# Reshaping a minibinder against an ABC transporter ATP-binding protein

A tryptophan in a loop of this ABC transporter ATP-binding protein marks one end of the binding site, with aromatic and acidic residues for company. From there the site runs past hydrophobic patches to a helix rich in lysine and arginine.

Target sequence: MIQTKLKIKKINISKNIILLVFKNQLEITSTFLRFQEHYESPKFRNKIFTLDEYKLWYTSIKGKFSYYTDWNGFNIPSHILTPFYNKQFKDLTSAENQILELLKNKKEEFYIIGIHKNSRNLKQVLKHETAHGLFYTNKEYKDKIQDKLKQYKLDKLKKSLLNSGGYHSEVIEDETHAYSLDYQVGYLTKIPIFLHFKLKRIYNKYIKQNKININQIIKEIK

Starting 85-residue minibinder: MYRGESELDEALNKVQEKDDEDDDDDDDDNDEVDFPEFFRVVILLIQLIISLIERGNSPENRKKVKAIMEYILDLLEQLEEALGQ

Backbone model:
């Protein structure tokens, strides 16, 4: 009865990557939390959990439940939704059900990324999440990225990402590459600048090859 | 997943946007040190410092300038290492 209809714009970025654009940060974080953390959480990856269980855990590592203000971009392979469709997660929120309904007729082999219109740095968030999409869906991209990553010492960056409490060890390589594509204050001195240049050239090549137009997508959102 | 965004993150990403201008050369097999791209980034970071100083002498702006200066120093060390092979 009291159910807010989400105003989500769905954009097909490429054949296998779907972008969901939310109104604001609260909307996207409260909607994506269980989808994302089923995929990426160091505690809950591949596990069934309640929102209350996640809240307790997140509070224990952060000192407060700041999730709704900590995150601005989201990324999951579509198979992560399977246990939600199969009712393995109990008490689905109205927002979760709306996403499941929106995507119910899609193949399981696509990638979902999410951003919101109120990001201070919308273009960079989109580029970051699109990099995850390429890494997961494009074997040539992944292989070229991995070849460059192994040429550099990244222990400090990987340790910082693991210690942040947001990333399971199985997603660290992907996150390492995605963060190495941008300039973020917390990681600046942990990213070799020449690796950044090499990864950016690979990224730009495969964005073009996959006919993804970041600037045009930003114009359509705004 | 992407973390929260600070004002400094926003400013730094504007450096990246200028650095990303119209580059259609896809020579990704070249492992040579890209001196022009390196110094272009350094110049943009210095311009960011100047902009922050012009905005005022707040403790917050001084903290941002210090962070960027520490980054530039780190970048210069990386260049020195690359030149020494």
């Amino acid at each position: 009865m009291i159910q807010t209809k989400l105003k989500i714009k769905k954009i097909n970025i490429s054949k296998n990557i779907i972008l969901l654009v939310f109104k604001n940060q609260l909307e996207i974080t409260s909607t994506f939390l269980r989808f994302q953390e089923h995929y990426e959480s160091p505690k809950f990856r591949n596990k069934i959990f309640t929102l209350d269980e996640y809240k307790l855990w997140y509070t224990s590592i952060k000192g407060k439940f700041s999730y709704y203000t900590d995150w601005n971009g989201f990324n999951i392979p579509s198979h992560i939704l399977t246990p939600f469709y199969n009712k393995q997660f109990k008490d689905l929120t109205s927002a979760e059900n709306q996403i499941l309904e929106l995507l119910k007729n899609k193949k399981e082999e696509f990638y979902i990324i999410g951003i919101h219109k109120n990001s201070r740095n919308l273009k960079q968030v989109l580029k970051h999440e699109t990099a995850h999409g390429l890494f997961y869906t494009n074997k040539e991209y992944k292989d070229k990225i991995q070849d460059k990553l192994k040429q550099y010492k990244l222990d400090k960056l990987k340790k910082s990402l693991l210690n942040s409490g947001g990333y399971h060890s199985e997603v660290i390589e992907d996150e390492t590459h995605a963060y190495s594509l941008d300039y973020q204050v917390g990681y600046l001195t942990k990213i070799p600048i020449f690796l950044h240049f090499k990864l950016k050239r690979i990224y730009n090549k495969y964005i073009k090859q996959n006919k993804i137009n970041i600037n045009q997508i930003i114009k359509e959102i705004k | 997943m992407y973390r929260g965004e600070s004002e400094l993150d926003e400013a730094l990403n504007k450096v990246q946007e200028k650095d990303d201008e119209d580059d259609d050369d896809d020579d990704d097999d070249n492992d040579e040190v890209d001196f022009p791209e390196f110094f272009r980034v350094v110049i943009l970071l210095i311009q960011l410092i100047i902009s922050l100083i012009e905005r005022g002498n707040s403790p917050e702006n001084r903290k941002k300038v210090k962070a960027i200066m520490e980054y530039i120093l780190d970048l210069l060390e990386q260049l020195e290492e690359a030149l020494g092979q």

The binder's N-terminus lies against that tryptophan, target W71. Its first helix runs along target R120, Y183 and V185, an acidic loop faces the basic helix, and its second and third helices cover the region around target I193.

Every structure here, and every verdict on binding, comes from computation rather than experiment. Each step applies binder substitutions to the template, meaning the best design so far, and is compared with it.

## Step 1: E5D, Q16R, F38V

With E5D, Q16R and F38V, predicted binding is much weaker. Binder F38 touches target I193, F194 and F197, whereas the smaller valine reaches only F197. Binder R16 gives up glutamine's hydrogen bond to the target L181 backbone and brings positive charge near target K127 and K200. Either could be costly, while D5 keeps most of its contacts. The starting design remains the template.

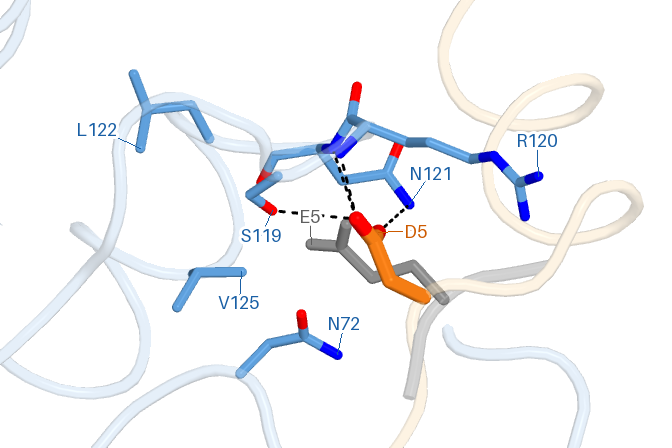
E5D near target N72, R120 and N121, with the old side chain in gray, the new one in orange and target residues in blue. Throughout, dashed lines are the polar contacts of just the one model drawn; the discussion ignores those that don't recur across predictions.

## Step 2: L8M, D20F, V41Y, Q78N

Combining L8M, D20F, V41Y and Q78N makes predicted affinity fall sharply, and the set is dropped. The complex cannot be modelled reliably, so only the old contacts offer clues. Phenylalanine cannot replace binder D20's salt bridge to target K127, and tyrosine may be too bulky where V41 meets target F197.

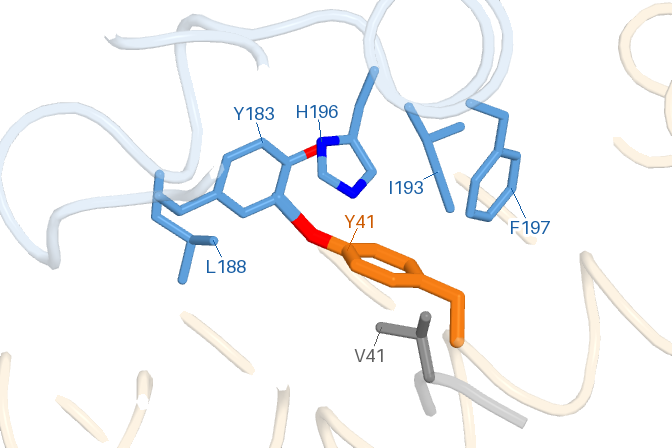
V41Y with target Y183, I193, H196 and F197.

## Step 3: D9N, L75A

The pair D9N and L75A is computed to be unfavorable and is not kept. Binder N9 still hydrogen-bonds to the target V185 backbone, and A75 still touches target I193. Alanine offers less hydrophobic surface, and binder L12 loses target L188, but no single cause stands out.

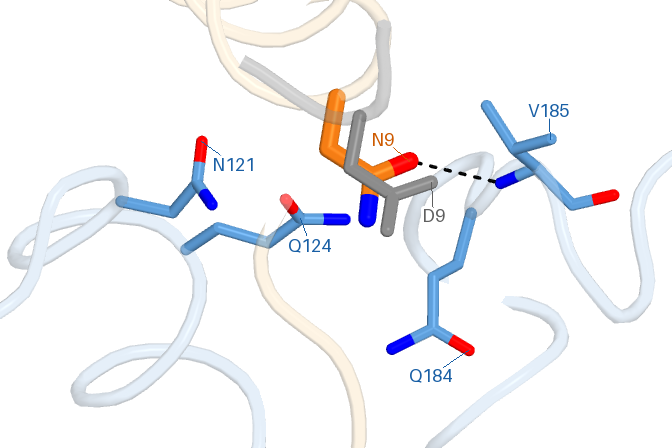
D9N beside target Q184 and V185.

## Step 4: D26N, D31N, E37Q, Y71R

After D26N, D31N, E37Q and Y71R, predicted binding is weaker, so the template stands. Neutralizing binder D31 and E37 removes salt bridges to target K148, K198, K200 and R201. Binder R71 trades tyrosine's packing against target Y183 and L188 for a hydrogen bond to the I191 backbone. Both charge pairing and aromatic packing may contribute to the loss.

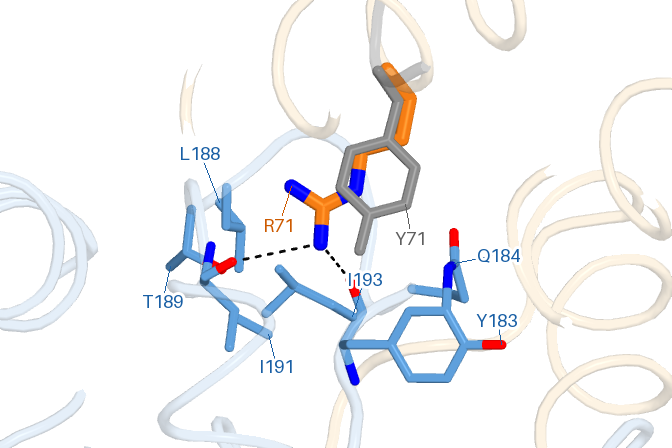
Y71R among target Y183, L188 and I191.

## Step 5: E7A, L75H

E7A with L75H lowers predicted affinity, and neither is retained. Binder position 7 only grazes target R120 either way. H75 stays against target I193 and adds a hydrogen bond to its backbone, but a polar ring may suit this hydrophobic spot less well than leucine. Elsewhere, binder salt bridges to target K200 and R201 disappear.

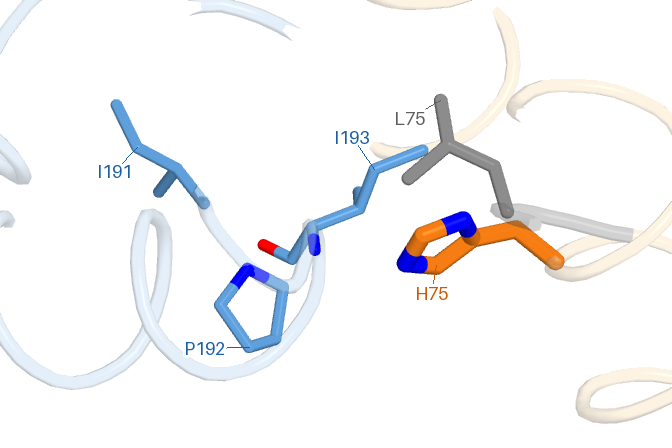
L75H near target P192 and I193, with the old binder laid onto the new pose.

## Step 6: D9P, E10D, V15I, E37Q

D9P, E10D, V15I and E37Q together give weaker predicted binding and are discarded. The new binder residues at 9, 10 and 15 make no lasting target contact, and Q37 again lacks the bridges to target K200 and R201. Binder L8 and L12 also lose hydrophobic contacts, perhaps because proline disturbs the first helix.

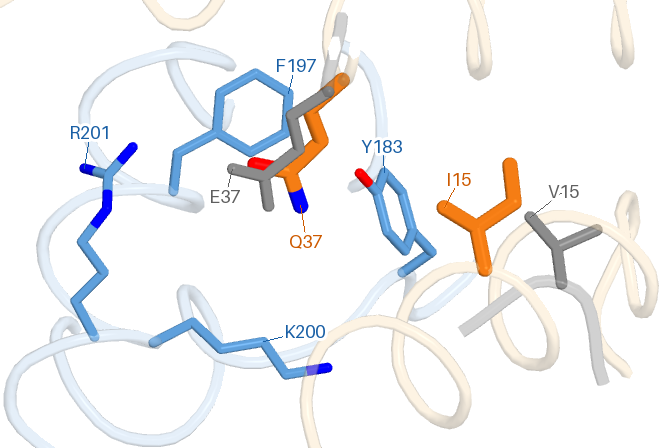
E37Q and V15I with target Y183, F197, K200 and R201.

## Step 7: R3P, N13S

With R3P and N13S, predicted affinity rises. The old arginine sits close to the binder's own K62, a like charge. Proline removes that pairing, keeps the contact with target W71 and adds packing against target Y179 and Q184. Its compact ring plausibly suits these aromatic neighbors. Binder S13 hydrogen-bonds to target N121, where asparagine simply rested against it. The credit cannot be divided, and both enter the template.

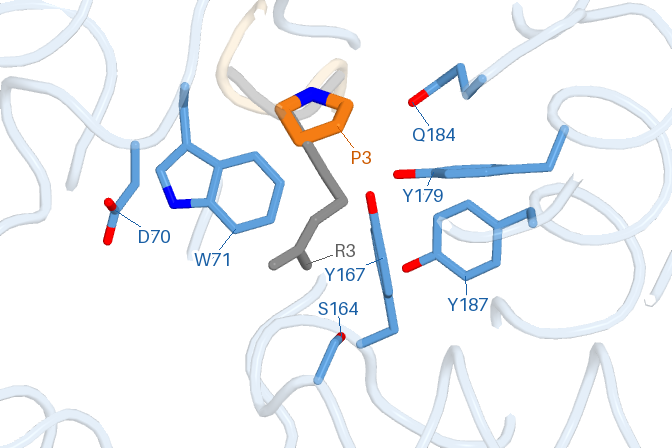
R3P among target W71, Y179 and Q184.

## Step 8: P3G, E5S, D28S, D34K

The set P3G, E5S, D28S and D34K is computed to be unfavorable, leaving the template unchanged. Glycine forfeits the proline's packing, and binder S5 keeps just a hydrogen bond to target N121. Binder S28 loses the salt bridges to target K144 and K205, while K34 puts a positive charge beside target R201, the former partner of D34. Poorer packing and poorer charge matching are both plausible causes.

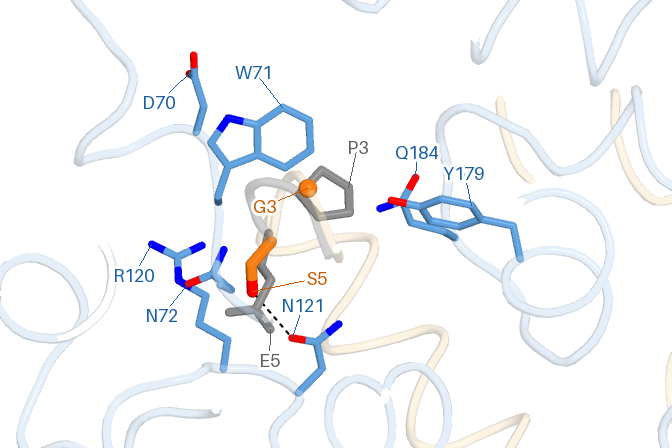
P3G and E5S near target W71, N72, N121 and Y179.

## Step 9: D9P, E10F, D23E, D25E

For D9P, E10F, D23E and D25E, predicted binding is weaker, and none carries forward. Binder P9 loses its hold on target V185, whose backbone now pairs with that of F10. That suggests the first helix has shifted. Binder E23 leaves target K200 for R201 and N204, forming no salt bridge, and position 25 remains unengaged.

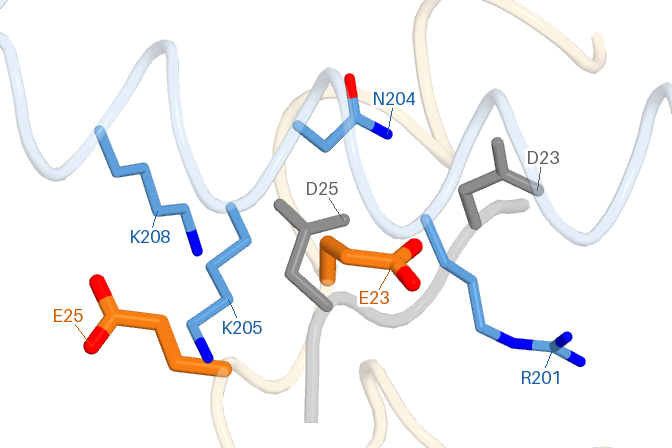
D23E and D25E near target R201, N204 and K208, with the old binder laid onto the new pose.

## Step 10: M1P, D23E, L75E, L79I

M1P, D23E, L75E and L79I bring a large fall in predicted affinity and are set aside. The backbone of binder M1 hydrogen-bonds to target N75, H128, Y167 and E175. Proline, whose ring ties up the terminal nitrogen, keeps only the bond to Y167. Binder E75 also places a charge against hydrophobic target I193. These look more damaging than E23, which keeps its bridge to target K200, or I79, which settles against target F194.

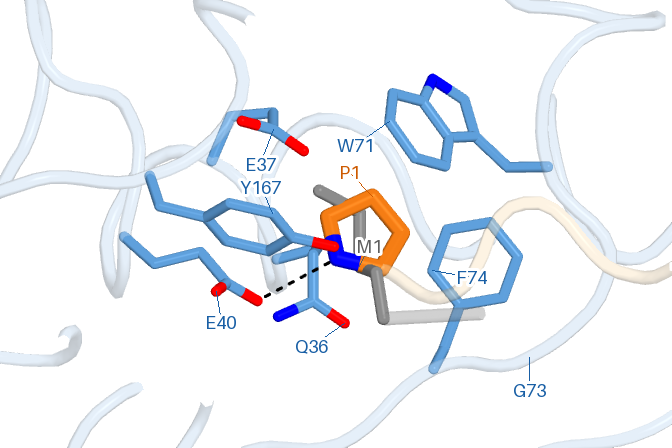
M1P among target Q36, E40, W71, F74 and Y167.

## Step 11: S6I, L75M

S6I plus L75M weakens predicted binding, so the template is unchanged. Binder position 6 remains peripheral, and M75 touches target I193 as leucine does. Nearby, binder E5 and L8 lose contacts with target N72 and V185, but the substituted residues themselves offer no clear explanation.

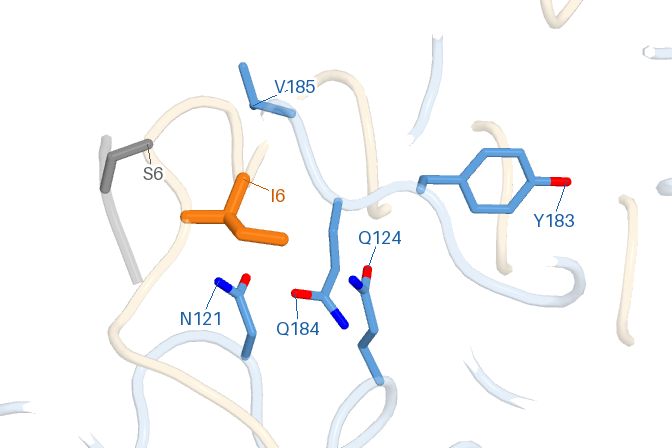
S6I near target N121, Q184 and V185.

## Step 12: M1R, D26N, E70D

With M1R, D26N and E70D, predicted affinity is essentially unchanged, and the set is not adopted. Binder R1 preserves the terminal backbone hydrogen bonds, adds salt bridges to target E37 and E40, and bonds to the target G166 backbone. Binder positions 26 and 70 stay out of contact. The cost of stripping water from the charges may offset the new interactions.

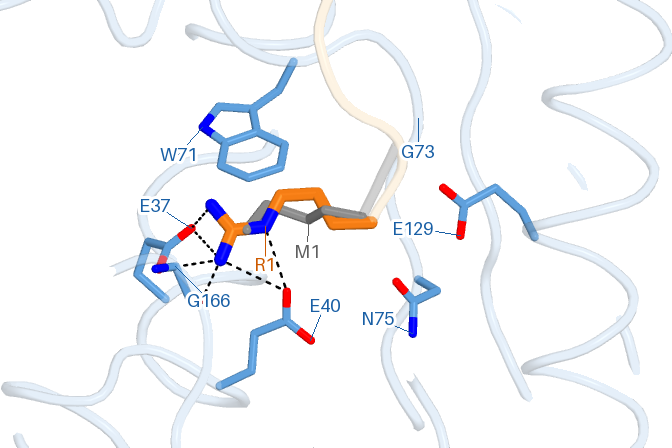
M1R with target E37, E40, W71 and G166.

## Step 13: D9E, E10K, F38L, V41I

D9E, E10K, F38L and V41I are computed to be strongly unfavorable and are dropped. Binder E9 loses the hydrogen bond to the target V185 backbone, and K10 replaces a salt bridge to target R120 with a like charge. Binder L38 only skims the hydrophobic patch, while I41 loses target F197. As in step 1, shrinking F38 accompanies a large loss, though not in isolation.

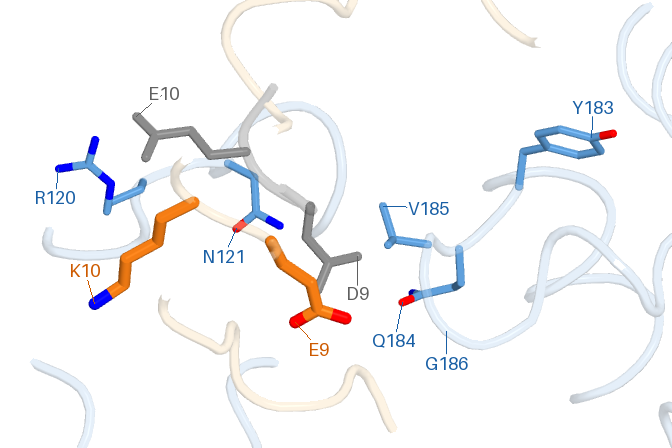
D9E and E10K near target R120, Q184 and V185.

## Step 14: Y2S, E5P, D25G

Y2S, E5P and D25G make predicted binding stronger. Binder S2 gives up much of tyrosine's packing but keeps the backbone pairing with target N72 and G73, and its hydroxyl bonds to target E129. P5 rests against target R120 and N121 without glutamate's hydrogen bonds, so those appear dispensable. Proline may instead help stiffen the N-terminal segment. Binder G25 hardly meets the target. All three join the template.

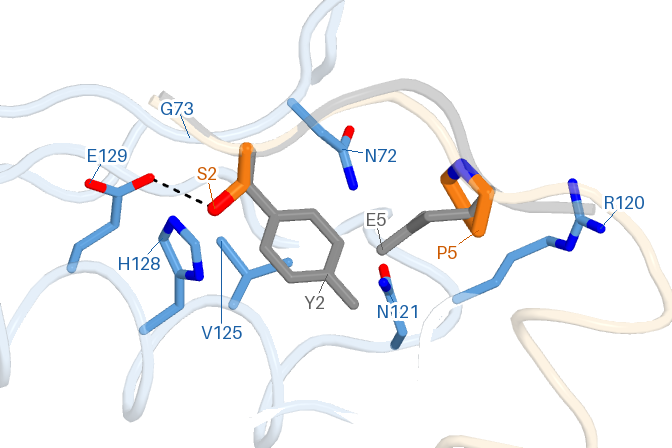
Y2S and E5P near target N72, G73, R120, N121 and E129.

## Step 15: D20M, E37R, Y71E

Under D20M, E37R and Y71E, predicted binding is far weaker, and the template stays. No trustworthy pose emerges, so the explanation is tentative. Binder D20 can no longer pair with target K127, R37 would face target K200 and R201, and E71 would put a charge where tyrosine meets target L188.

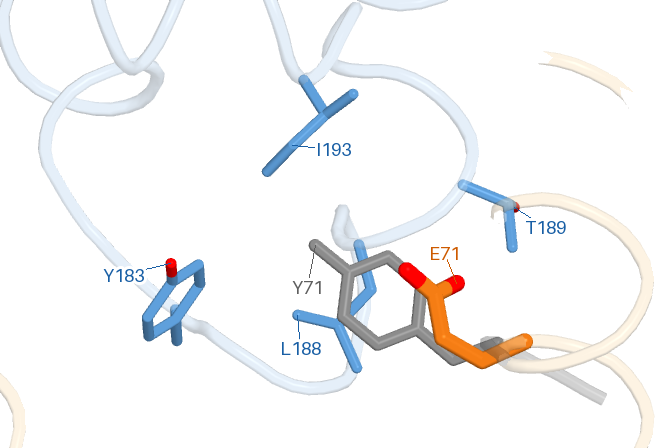
Y71E near target Y183 and L188, with the variant laid onto the earlier design's pose.

## Step 16: M1R, E10I, D19E, D26N

M1R, E10I, D19E and D26N raise predicted affinity and are carried forward. Binder R1 again bridges target E37 and E40. The longer E19 keeps its bonds to target Y183 and K200, packs against both and reaches target H196. I10 keeps contact with target R120, whose salt bridge passes to binder E7, and N26 merely brushes target R201. Since M1R and D26N belong to the neutral set in step 12, E10I and D19E are the likelier contributors, although the template has changed in between.

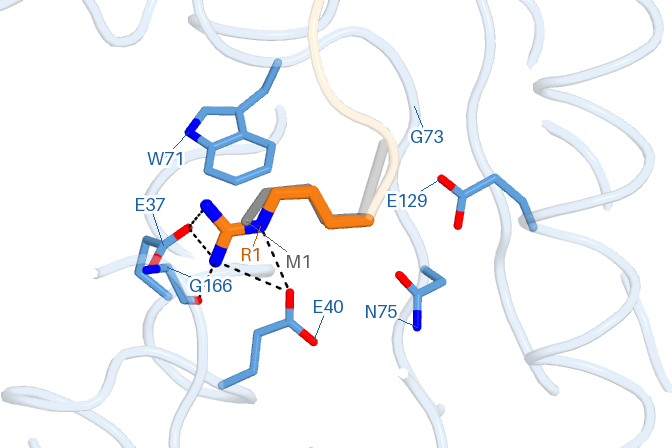
M1R beside target E37, E40, N75 and G166.

## Step 17: R1F, I10F, E19F, D27H

With R1F, I10F, E19F and D27H, predicted affinity falls steeply, and the set is rejected. Binder F1 keeps the terminal backbone bonds but cannot form salt bridges with target E37 and E40. F19 trades its polar bonds to target Y183, H196 and K200 for packing against F197 and K200. F10 still touches target R120, and H27 moves from target K205 to R201. Methionine also serves at position 1 without a charge, so ring bulk there or the lost bonds at 19 may matter more.

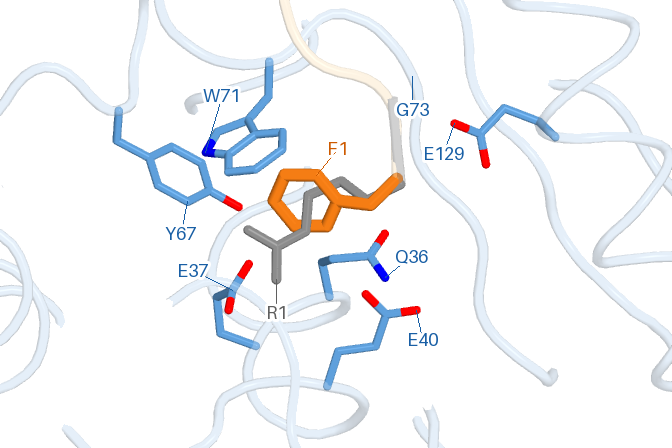
R1F among target Q36, E37, E40, Y67 and W71.

## What this target asks of a binder

The best design comes from step 16 and carries M1R, Y2S, R3P, E5P, E10I, N13S, D19E, D25G and D26N. Its predicted binding is much stronger than that of the starting design, and its interface is modelled with confidence.

Final sequence: RSPGPSELDIALSKVQEKEDEDDDGNDDDNDEVDFPEFFRVVILLIQLIISLIERGNSPENRKKVKAIMEYILDLLEQLEEALGQ

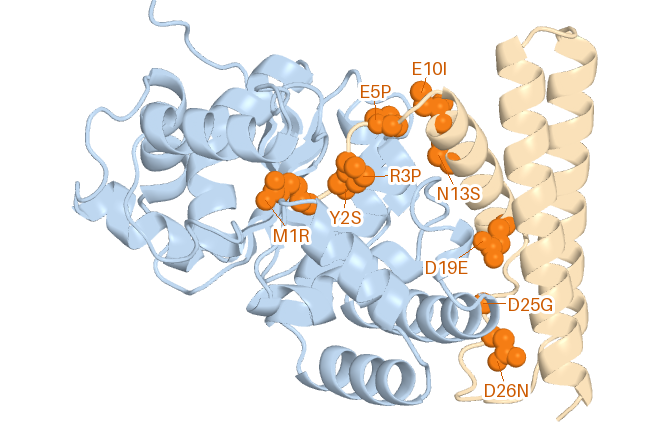
The final complex, with the target in pale blue, the binder in pale orange and side chains that differ from the start as orange spheres.

Because the substitutions come in groups, preferences at single positions are inferences. Around target W71, the predictions favor an N-terminus with its backbone free to hydrogen-bond: flexible arginine or methionine at binder position 1, serine at 2 and prolines at 3 and 5.

Along the first helix, they favor leucines at binder positions 8 and 12 against target V185 and L188, aspartate at 9, and serine at 13. Isoleucine fits at 10, with binder E7 pairing with target R120. Acidic residues at binder positions 19, 20, 31 and 37 complement target K200, K127, K148 and R201. The hydrophobic surface from target L188 to F197 is best served by keeping binder F38, V41, Y71 and L75.

The predictions argue against proline at binder positions 1 or 9, a smaller side chain at 38, charges at 71 or 75, and positive residues facing the target's lysines and arginines.